The starting design was a helical minibinder of 68 residues, which lay with its first and third helices against the target, a Thiamine S protein from a mine drainage metagenome. Every structure and binding effect described here was computed rather than measured.

The target sequence: MVEVHLDSWLREFGPPARETVGADSVDRLIDALEARYPRFRFKVRDETGRLRRYVRVFVDGEDVSRTSGLSTSLAGAHTIHILHSIAGG

The starting binder: PLSEFDRELFLSVFKARTRHFKIKDPAKYLPLAGKLFEDELAQGKTLAEAAFALEEELKEIAKEQRAQ

Computed backbone of the complex, before any changes:
Amino acid sequence: MVEVHLDSWLREFGPPARETVGADSVDRLIDALEARYPRFRFKVRDETGRLRRYVRVFVDGEDVSRTSGLSTSLAGAHTIHILHSIAGG
Amino acid sequence: PLSEFDRELFLSVFKARTRHFKIKDPAKYLPLAGKLFEDELAQGKTLAEAAFALEEELKEIAKEQRAQ
């Protein structure tokens, strides 16, 4: 189980500020959130299943853009942060 | 000093949140927000933790502006 921290923008789509989720990868974690909160669908991944460029995901403080993206393993992970950040600003 | 990657994240969050929370005169708060972000990192906080702390501070600023 990991603790998922969501920013104020993402929380408008149903999930609380902190949510406990069981998942073995970032992709599966987002699947679980979308299943629990239908309004969350397509807020983090686009319609093709790719991480939106203005969304940052951190696994124990490490930005997944520096690891394996959505395939990044959550084995041994404790805390996930997801935040909406306007790229190109 | 902040790396280019850290600075880009800081600026993106600052711009997004000052717009979202409708903070008046957001440029006024840039030095304070930058110092908060840097202080979080200097205390050993992760980049993500510093970004969330920044969000909370900006939310409080917006709340105070609306109370005036």

Along the binder's first helix, F5 rested on target D63 and R66, S12 and A16 met target I86, and R17 formed a salt bridge with target D7. Further on, H20 hydrogen-bonded to target E12 and F21 touched target S8. From the third helix, A48 sat against target F58 and H81, F52 covered target H5, L6, D7, H81 and L83, and E55 engaged target S8 and R11.

The first candidate combined F5->D with A48->P, and predicted binding was greatly improved. Position 5 gave up its packing on target D63 and R66, while the proline kept the alanine's contacts with target F58 and H81 and added G61. Proline often suits the start of a helix and may have fitted this patch more snugly, though either substitution could have supplied the gain. Both were carried forward.

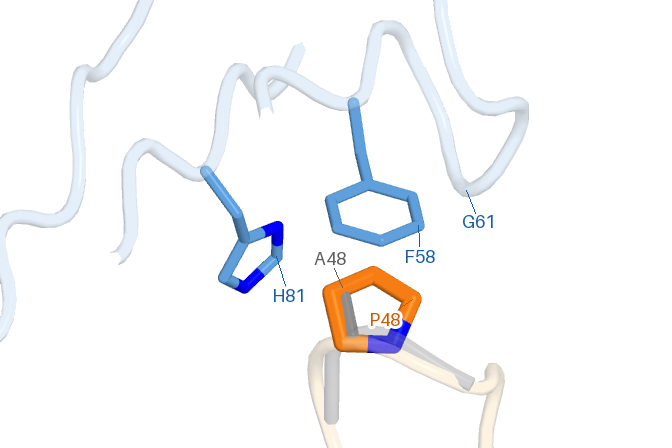
Binder A48->P beside target F58, G61 and H81, with the old side chain gray, the new one orange and the target residues blue. Dashes in these pictures mark polar contacts in a single prediction; the discussion ignores those that don't recur across predictions.

Next came K15->M with E49->W, whose predicted effect was strongly negative. Binder K15 had only grazed target I86 and G89, as E49 had target H81, yet the candidate could not be placed reliably. A tryptophan may have been too bulky there, but such light contacts explained little.

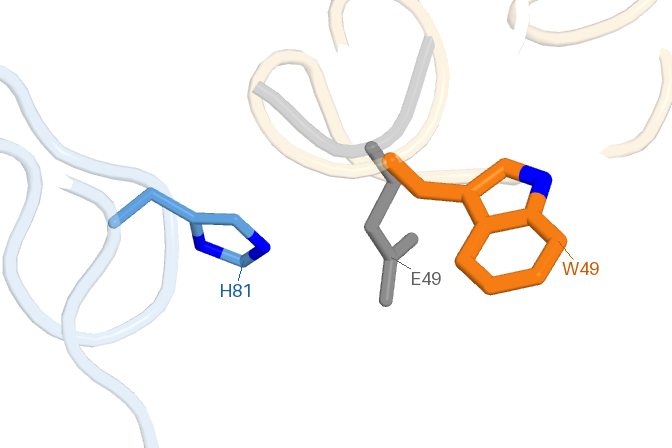
Binder E49->W near target H81, overlaid on the earlier design's pose.

V13->I together with P48->G underperformed badly in silico. Binder V13 had lightly touched target L83 and S85, and P48 had nestled against target F58, G61 and H81; now no dependable binding mode emerged. Glycine removes the ring and loosens the backbone, which plausibly cost both packing and rigidity, although the isoleucine may have contributed.

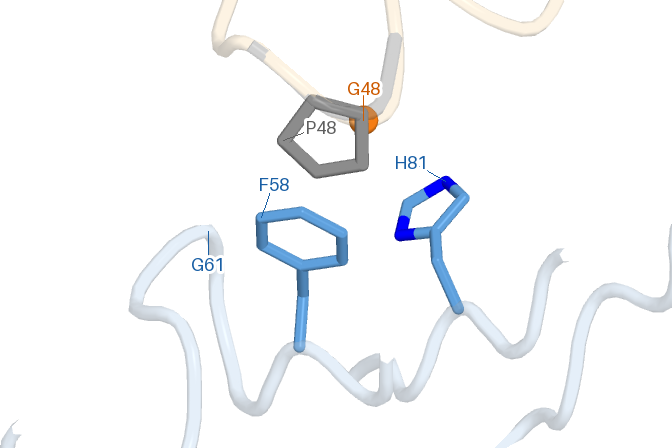
Binder P48->G with target F58, G61 and H81, superimposed on the earlier pose.

Pairing V13->I with F21->Y gave much lower predicted affinity. The isoleucine brushed target S85 but no longer L83, and the tyrosine only skimmed target S8, where the phenylalanine had packed. Binder L47 gained contact with target F58, while binder H20 lost its hydrogen bond to target E12. Small additions of bulk seemed enough to shift the first helix.

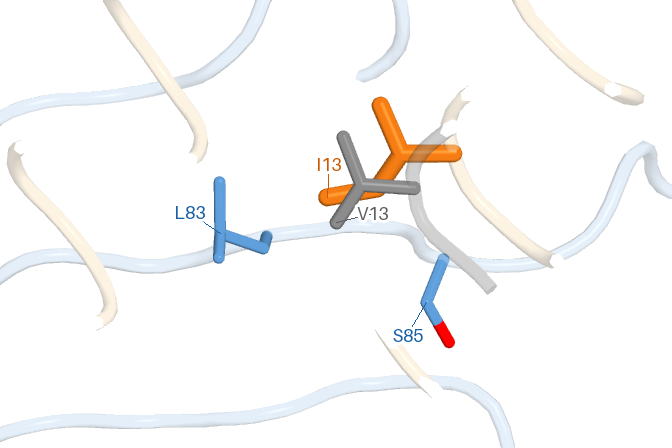
Binder V13->I next to target L83 and S85.

F52->T with K59->R was predicted to be very harmful. The binder's F52 ring had spanned target H5, L6, D7, H81 and L83, a surface that threonine is probably too small to cover. Arginine at 59 also preserved a positive charge where the lysine had faced target R11. The complex had no convincing arrangement.

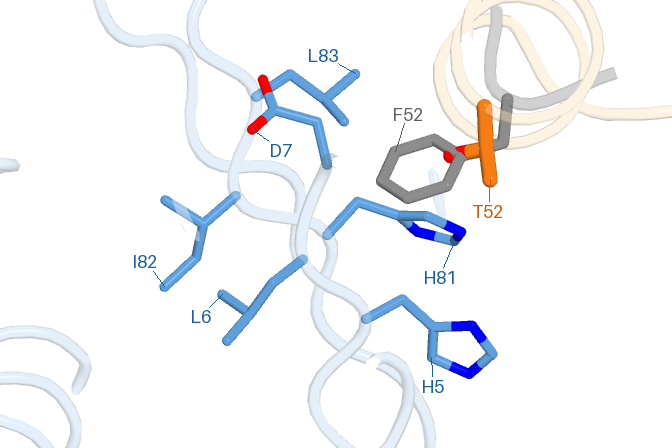
Binder F52->T amid target H5, L6, D7, H81, I82 and L83.

With A16->S and R19->S, predicted binding was essentially unchanged. Binder position 16 went from packing on target S85 and I86 to lightly touching H84 and I86, and position 19 lost its faint contact with target I86. Another small residue was apparently tolerable at 16, and the arginine looked dispensable. The best design so far remained the first candidate.

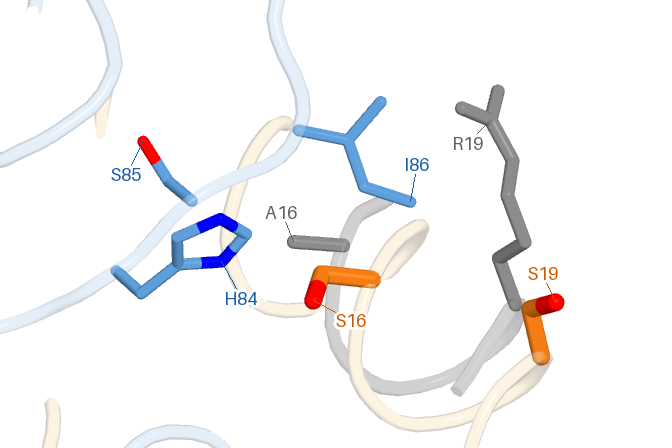
Binder A16->S and R19->S alongside target H84, S85 and I86.

The candidate carrying P48->V and A51->E showed sharply reduced predicted binding. Its position on the target became uncertain, whereas P48 had sat on target F58, G61 and H81 and A51 had just reached target L83. Branched valine may have suited the helix start poorly, or glutamate may have pushed a charge against the target's leucine.

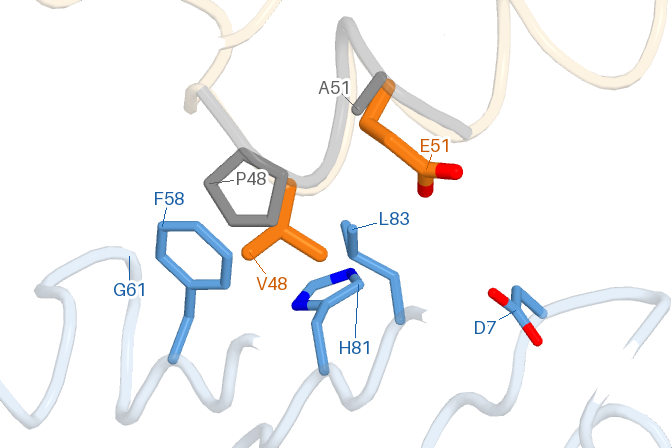
Binder P48->V and A51->E laid onto the earlier pose, with target D7, F58, G61, H81 and L83.

For H20->I with F52->H, the predicted effect was strongly negative. Binder H20 had packed on target W9 and hydrogen-bonded to E12, a bond an isoleucine side chain cannot make. Histidine at 52 offered a smaller, more polar ring to the patch around target L6 and L83. Either might explain why no trustworthy pose was found.

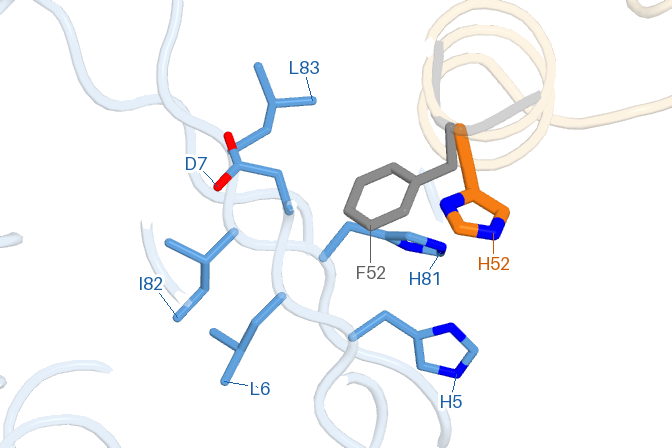
Binder F52->H in the earlier pose, among target H5, L6, D7, H81, I82 and L83.

D5->N with E56->F was predicted to be harmless, though no real gain. The asparagine grazed target R56 and R66, where the aspartate had held no lasting contact, and the phenylalanine lost the glutamate's slight touch on target R11. Neither acidic group appeared essential in this setting, and the substitutions were not kept.

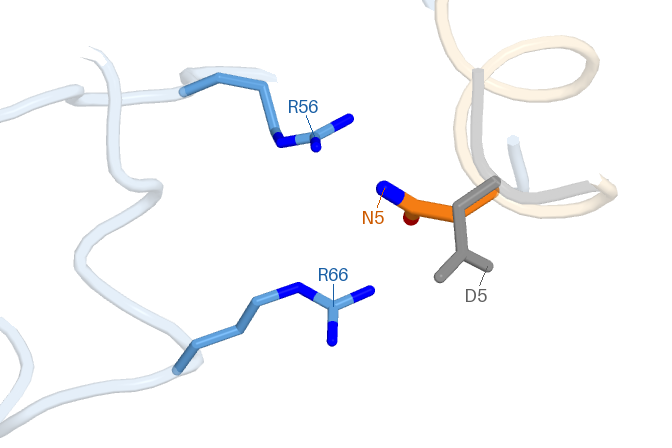
Binder D5->N near target R56 and R66.

Then H20->Y with K28->R outperformed the best design so far in silico. Like the histidine, the tyrosine packed on target W9 and hydrogen-bonded to E12, but it also lay against target S8 and E12, and binder R19 settled onto target I86. Position 28, in the second helix, made no steady target contact before or after. The larger ring with its hydroxyl was therefore the likelier cause, although it was never tested alone. Both substitutions were carried forward.

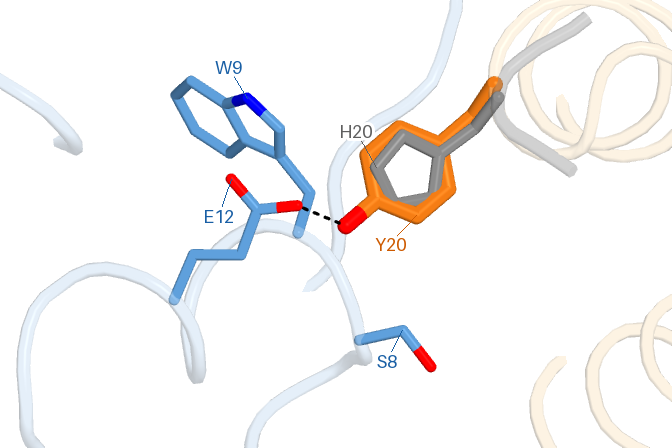
Binder H20->Y with target S8, W9 and E12.

On that new background, E8->D with E55->A made predicted affinity far lower. Binder E8 had lacked a steady partner, but E55 had hydrogen-bonded to the backbone and side chain of target S8 and formed a salt bridge with target R11. Alanine can supply none of this, which probably explains why the candidate found no reliable placement.

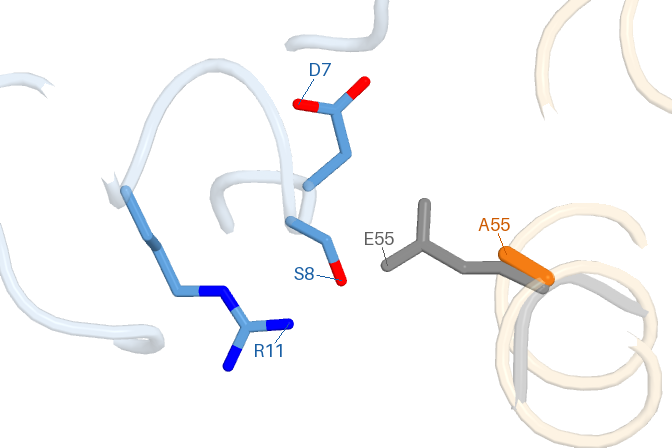
Binder E55->A overlaid on the earlier pose, beside target D7, S8 and R11.

S12->W with P48->L was predicted to be severely harmful. Binder S12 had lain lightly against target S85 and I86, where tryptophan may have had too little room, and leucine replaced the proline that fitted target F58, G61 and H81. The binding mode was left unresolved, as with the other replacements of P48, each of which also came with a second substitution.

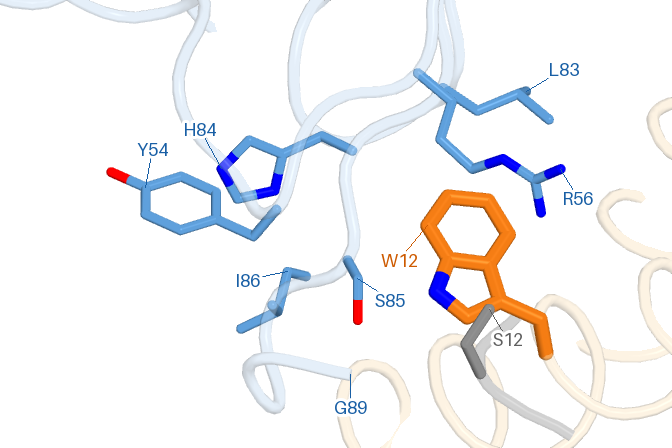
Binder S12->W with target Y54, R56, L83, H84, S85, I86 and G89.

For T18->V with L32->A, the predicted effect was positive. Neither position, in the binder's first and second helices respectively, had steady contact with the target before or after. Elsewhere, binder S12 gained a backbone-to-backbone hydrogen bond with target I86, and binder A16 and Y20 both packed on target H84, while R19 lost its packing on target I86. Altered packing within the binder may have reseated the first helix, but the contacts did not show how. This became the best design so far.

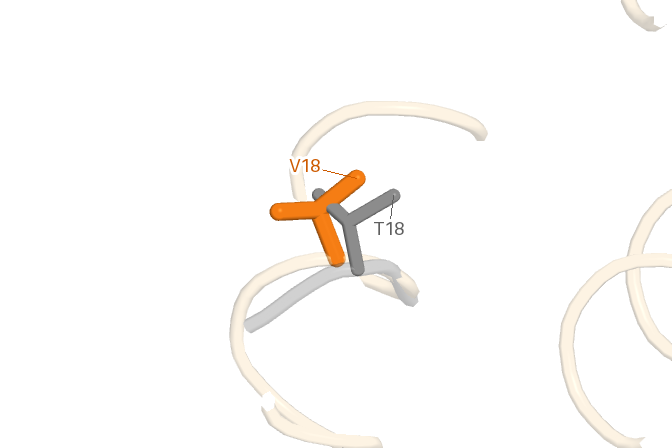
Binder T18->V, with no target residue near enough to draw.

S12->L with E55->K greatly reduced predicted binding. The lysine put a positive charge where glutamate had paired with target R11 and bonded to S8, probably turning attraction into repulsion. The leucine added bulk just where the binder's backbone bonded to target I86. No credible complex resulted.

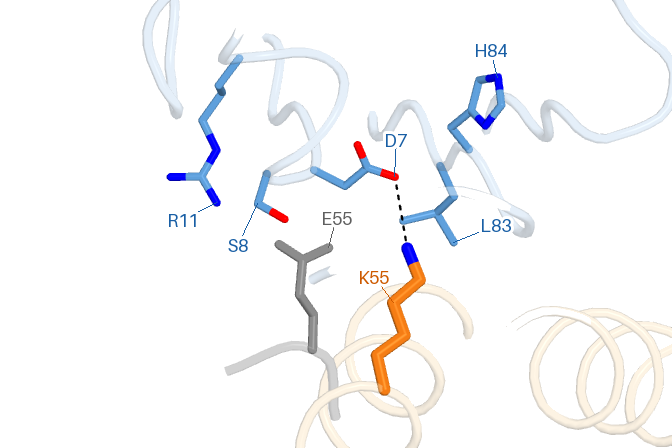
Binder E55->K with target D7, S8, R11, L83 and H84.

At the same positions, S12->H with E55->Y underperformed by a wide margin in silico. Here too the binder could not be positioned with confidence. Tyrosine can form hydrogen bonds, but it lacks the charge and shape with which glutamate met target S8 and R11, and histidine may have crowded the target loop at I86.

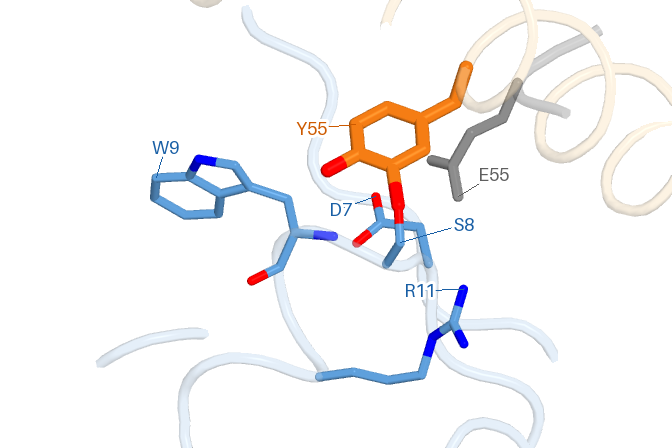
Binder E55->Y near target D7, S8, W9 and R11.

L47->D with F52->W gave much lower predicted affinity. The tryptophan kept target H5 and L6 and reached A17, but lost the phenylalanine's packing on target D7, H81 and L83, suggesting that the larger ring did not fit the same site. The aspartate grazed target F58, as the leucine had, and also R66. New packing of binder L9 on target R56 and binder S12 on target I86 did not compensate.

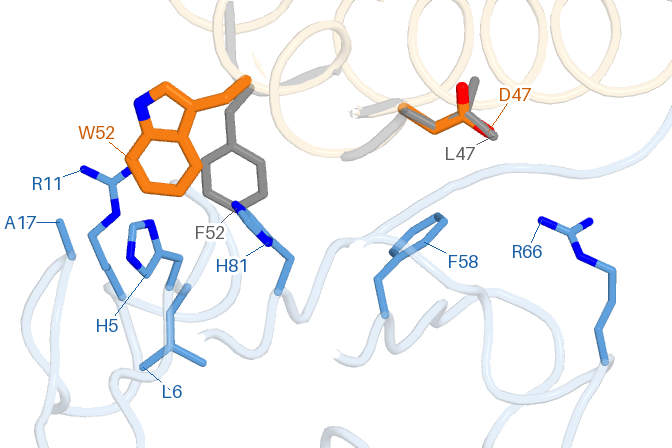
Binder F52->W and L47->D with target H5, L6, R11, A17, F58, R66 and H81.

When F52->H was combined with K59->R, the predicted effect was heavily negative. The histidine held none of the phenylalanine's contacts. The arginine hydrogen-bonded to target S8 but stayed near the like charge of target R11. Binder A16 and R17 also lost their packing on target H84, and Y20 its bond to the backbone of target S8, so losing the phenylalanine may have unsettled the neighbouring helix too.

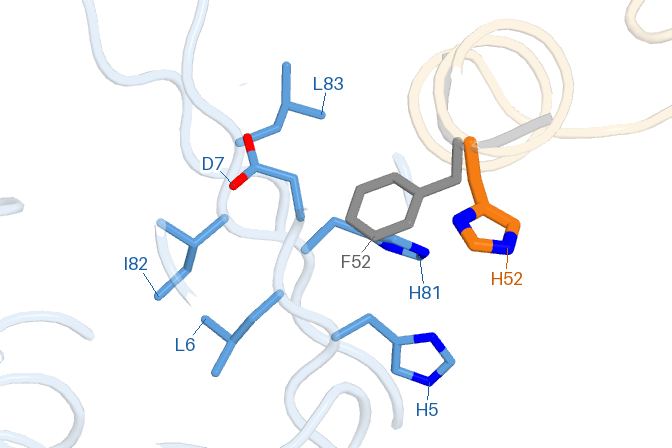
Binder F52->H with target H5, L6, D7, H81, I82 and L83.

A16->G with K59->Q was predicted to be highly harmful. Where alanine had packed on target H84, S85 and I86, glycine only skimmed S85, I86 and A87. The first helix made new contacts with target S85 and A87, but binder S12 lost its backbone bond to target I86, and L9 and R17 their packing on target F58 and H84 respectively. Glutamine removed the like charge near target R11 without finding a partner. Since serine had been tolerated at 16, glycine's flexibility and missing side chain were plausible causes.

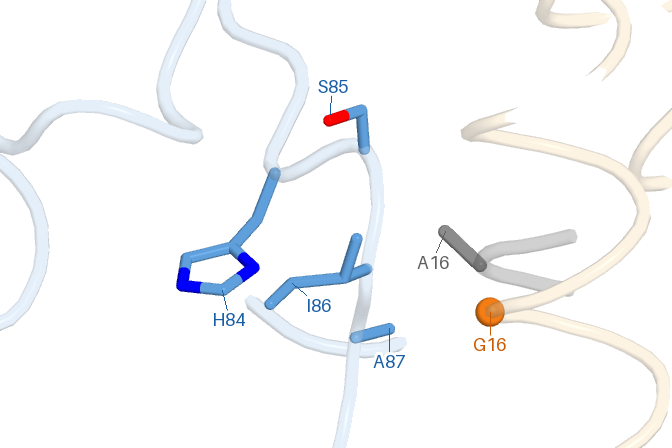
Binder A16->G beside target H84, S85, I86 and A87.

With K15->L and F21->I, predicted binding was reduced. The leucine brushed target I86 just as the lysine had, whereas the isoleucine lost the phenylalanine's packing on target S8, and binder A16 slipped off target H84. That pointed toward the missing ring at 21, without isolating it.

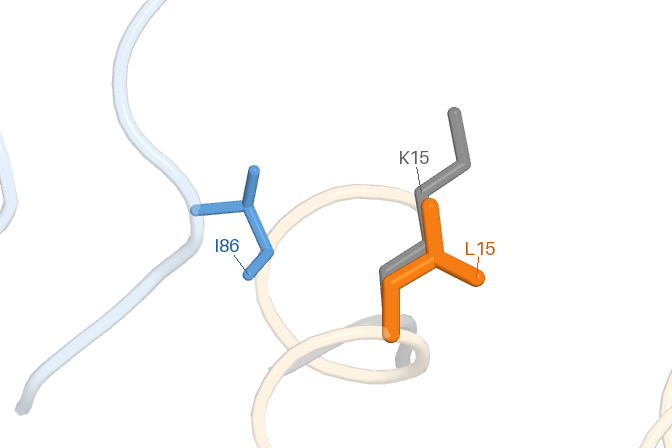
Binder K15->L next to target I86.

The best design overall thus carried F5->D, T18->V, H20->Y, K28->R, L32->A and A48->P. It far outperformed the starting design in silico, and its interface was predicted with confidence.

Its sequence: PLSEDDRELFLSVFKARVRYFKIKDPARYLPAAGKLFEDELAQGKTLPEAAFALEEELKEIAKEQRAQ

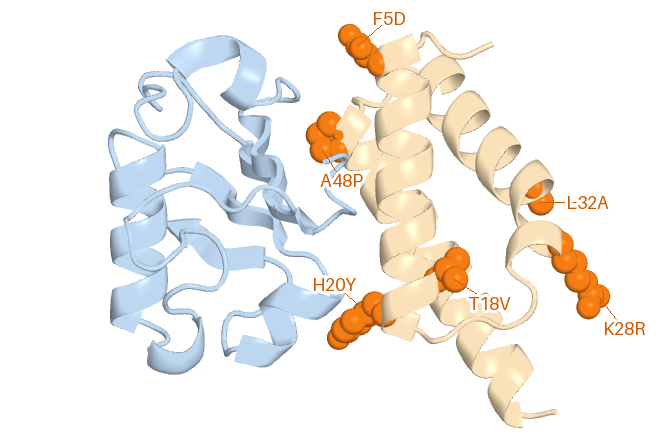
The whole final complex, with the target pale blue, the binder pale orange and the side chains that differ from the start as orange spheres.

So what did this target want from a binder? On the third helix, the predictions favored proline at 48 against target F58, G61 and H81, phenylalanine at 52 across the patch around target L6 and L83, and glutamate at 55 to engage target S8 and R11. On the first helix, they favored small residues at 12 and 16, close against target H84 to I86, tyrosine at 20 by target W9 and E12, and phenylalanine at 21 on target S8. Binder R17 bonded to target D7 and H84, though it was never varied. Binder D5, E8 and E56 ended in salt bridges with target R66, R56 and R11 respectively, but the charges at 5 and 56 had earlier been removed at no evident cost.

Because substitutions always came in pairs, these preferences remained inferences. The predictions argued against a smaller, more polar or larger side chain at 52, loss of the acid at 55, replacement of the proline at 48, added bulk at 12 or 13, and glycine at 16. They also suggested that positions away from the interface, such as 18 and 32, could change how well the contact residues sat.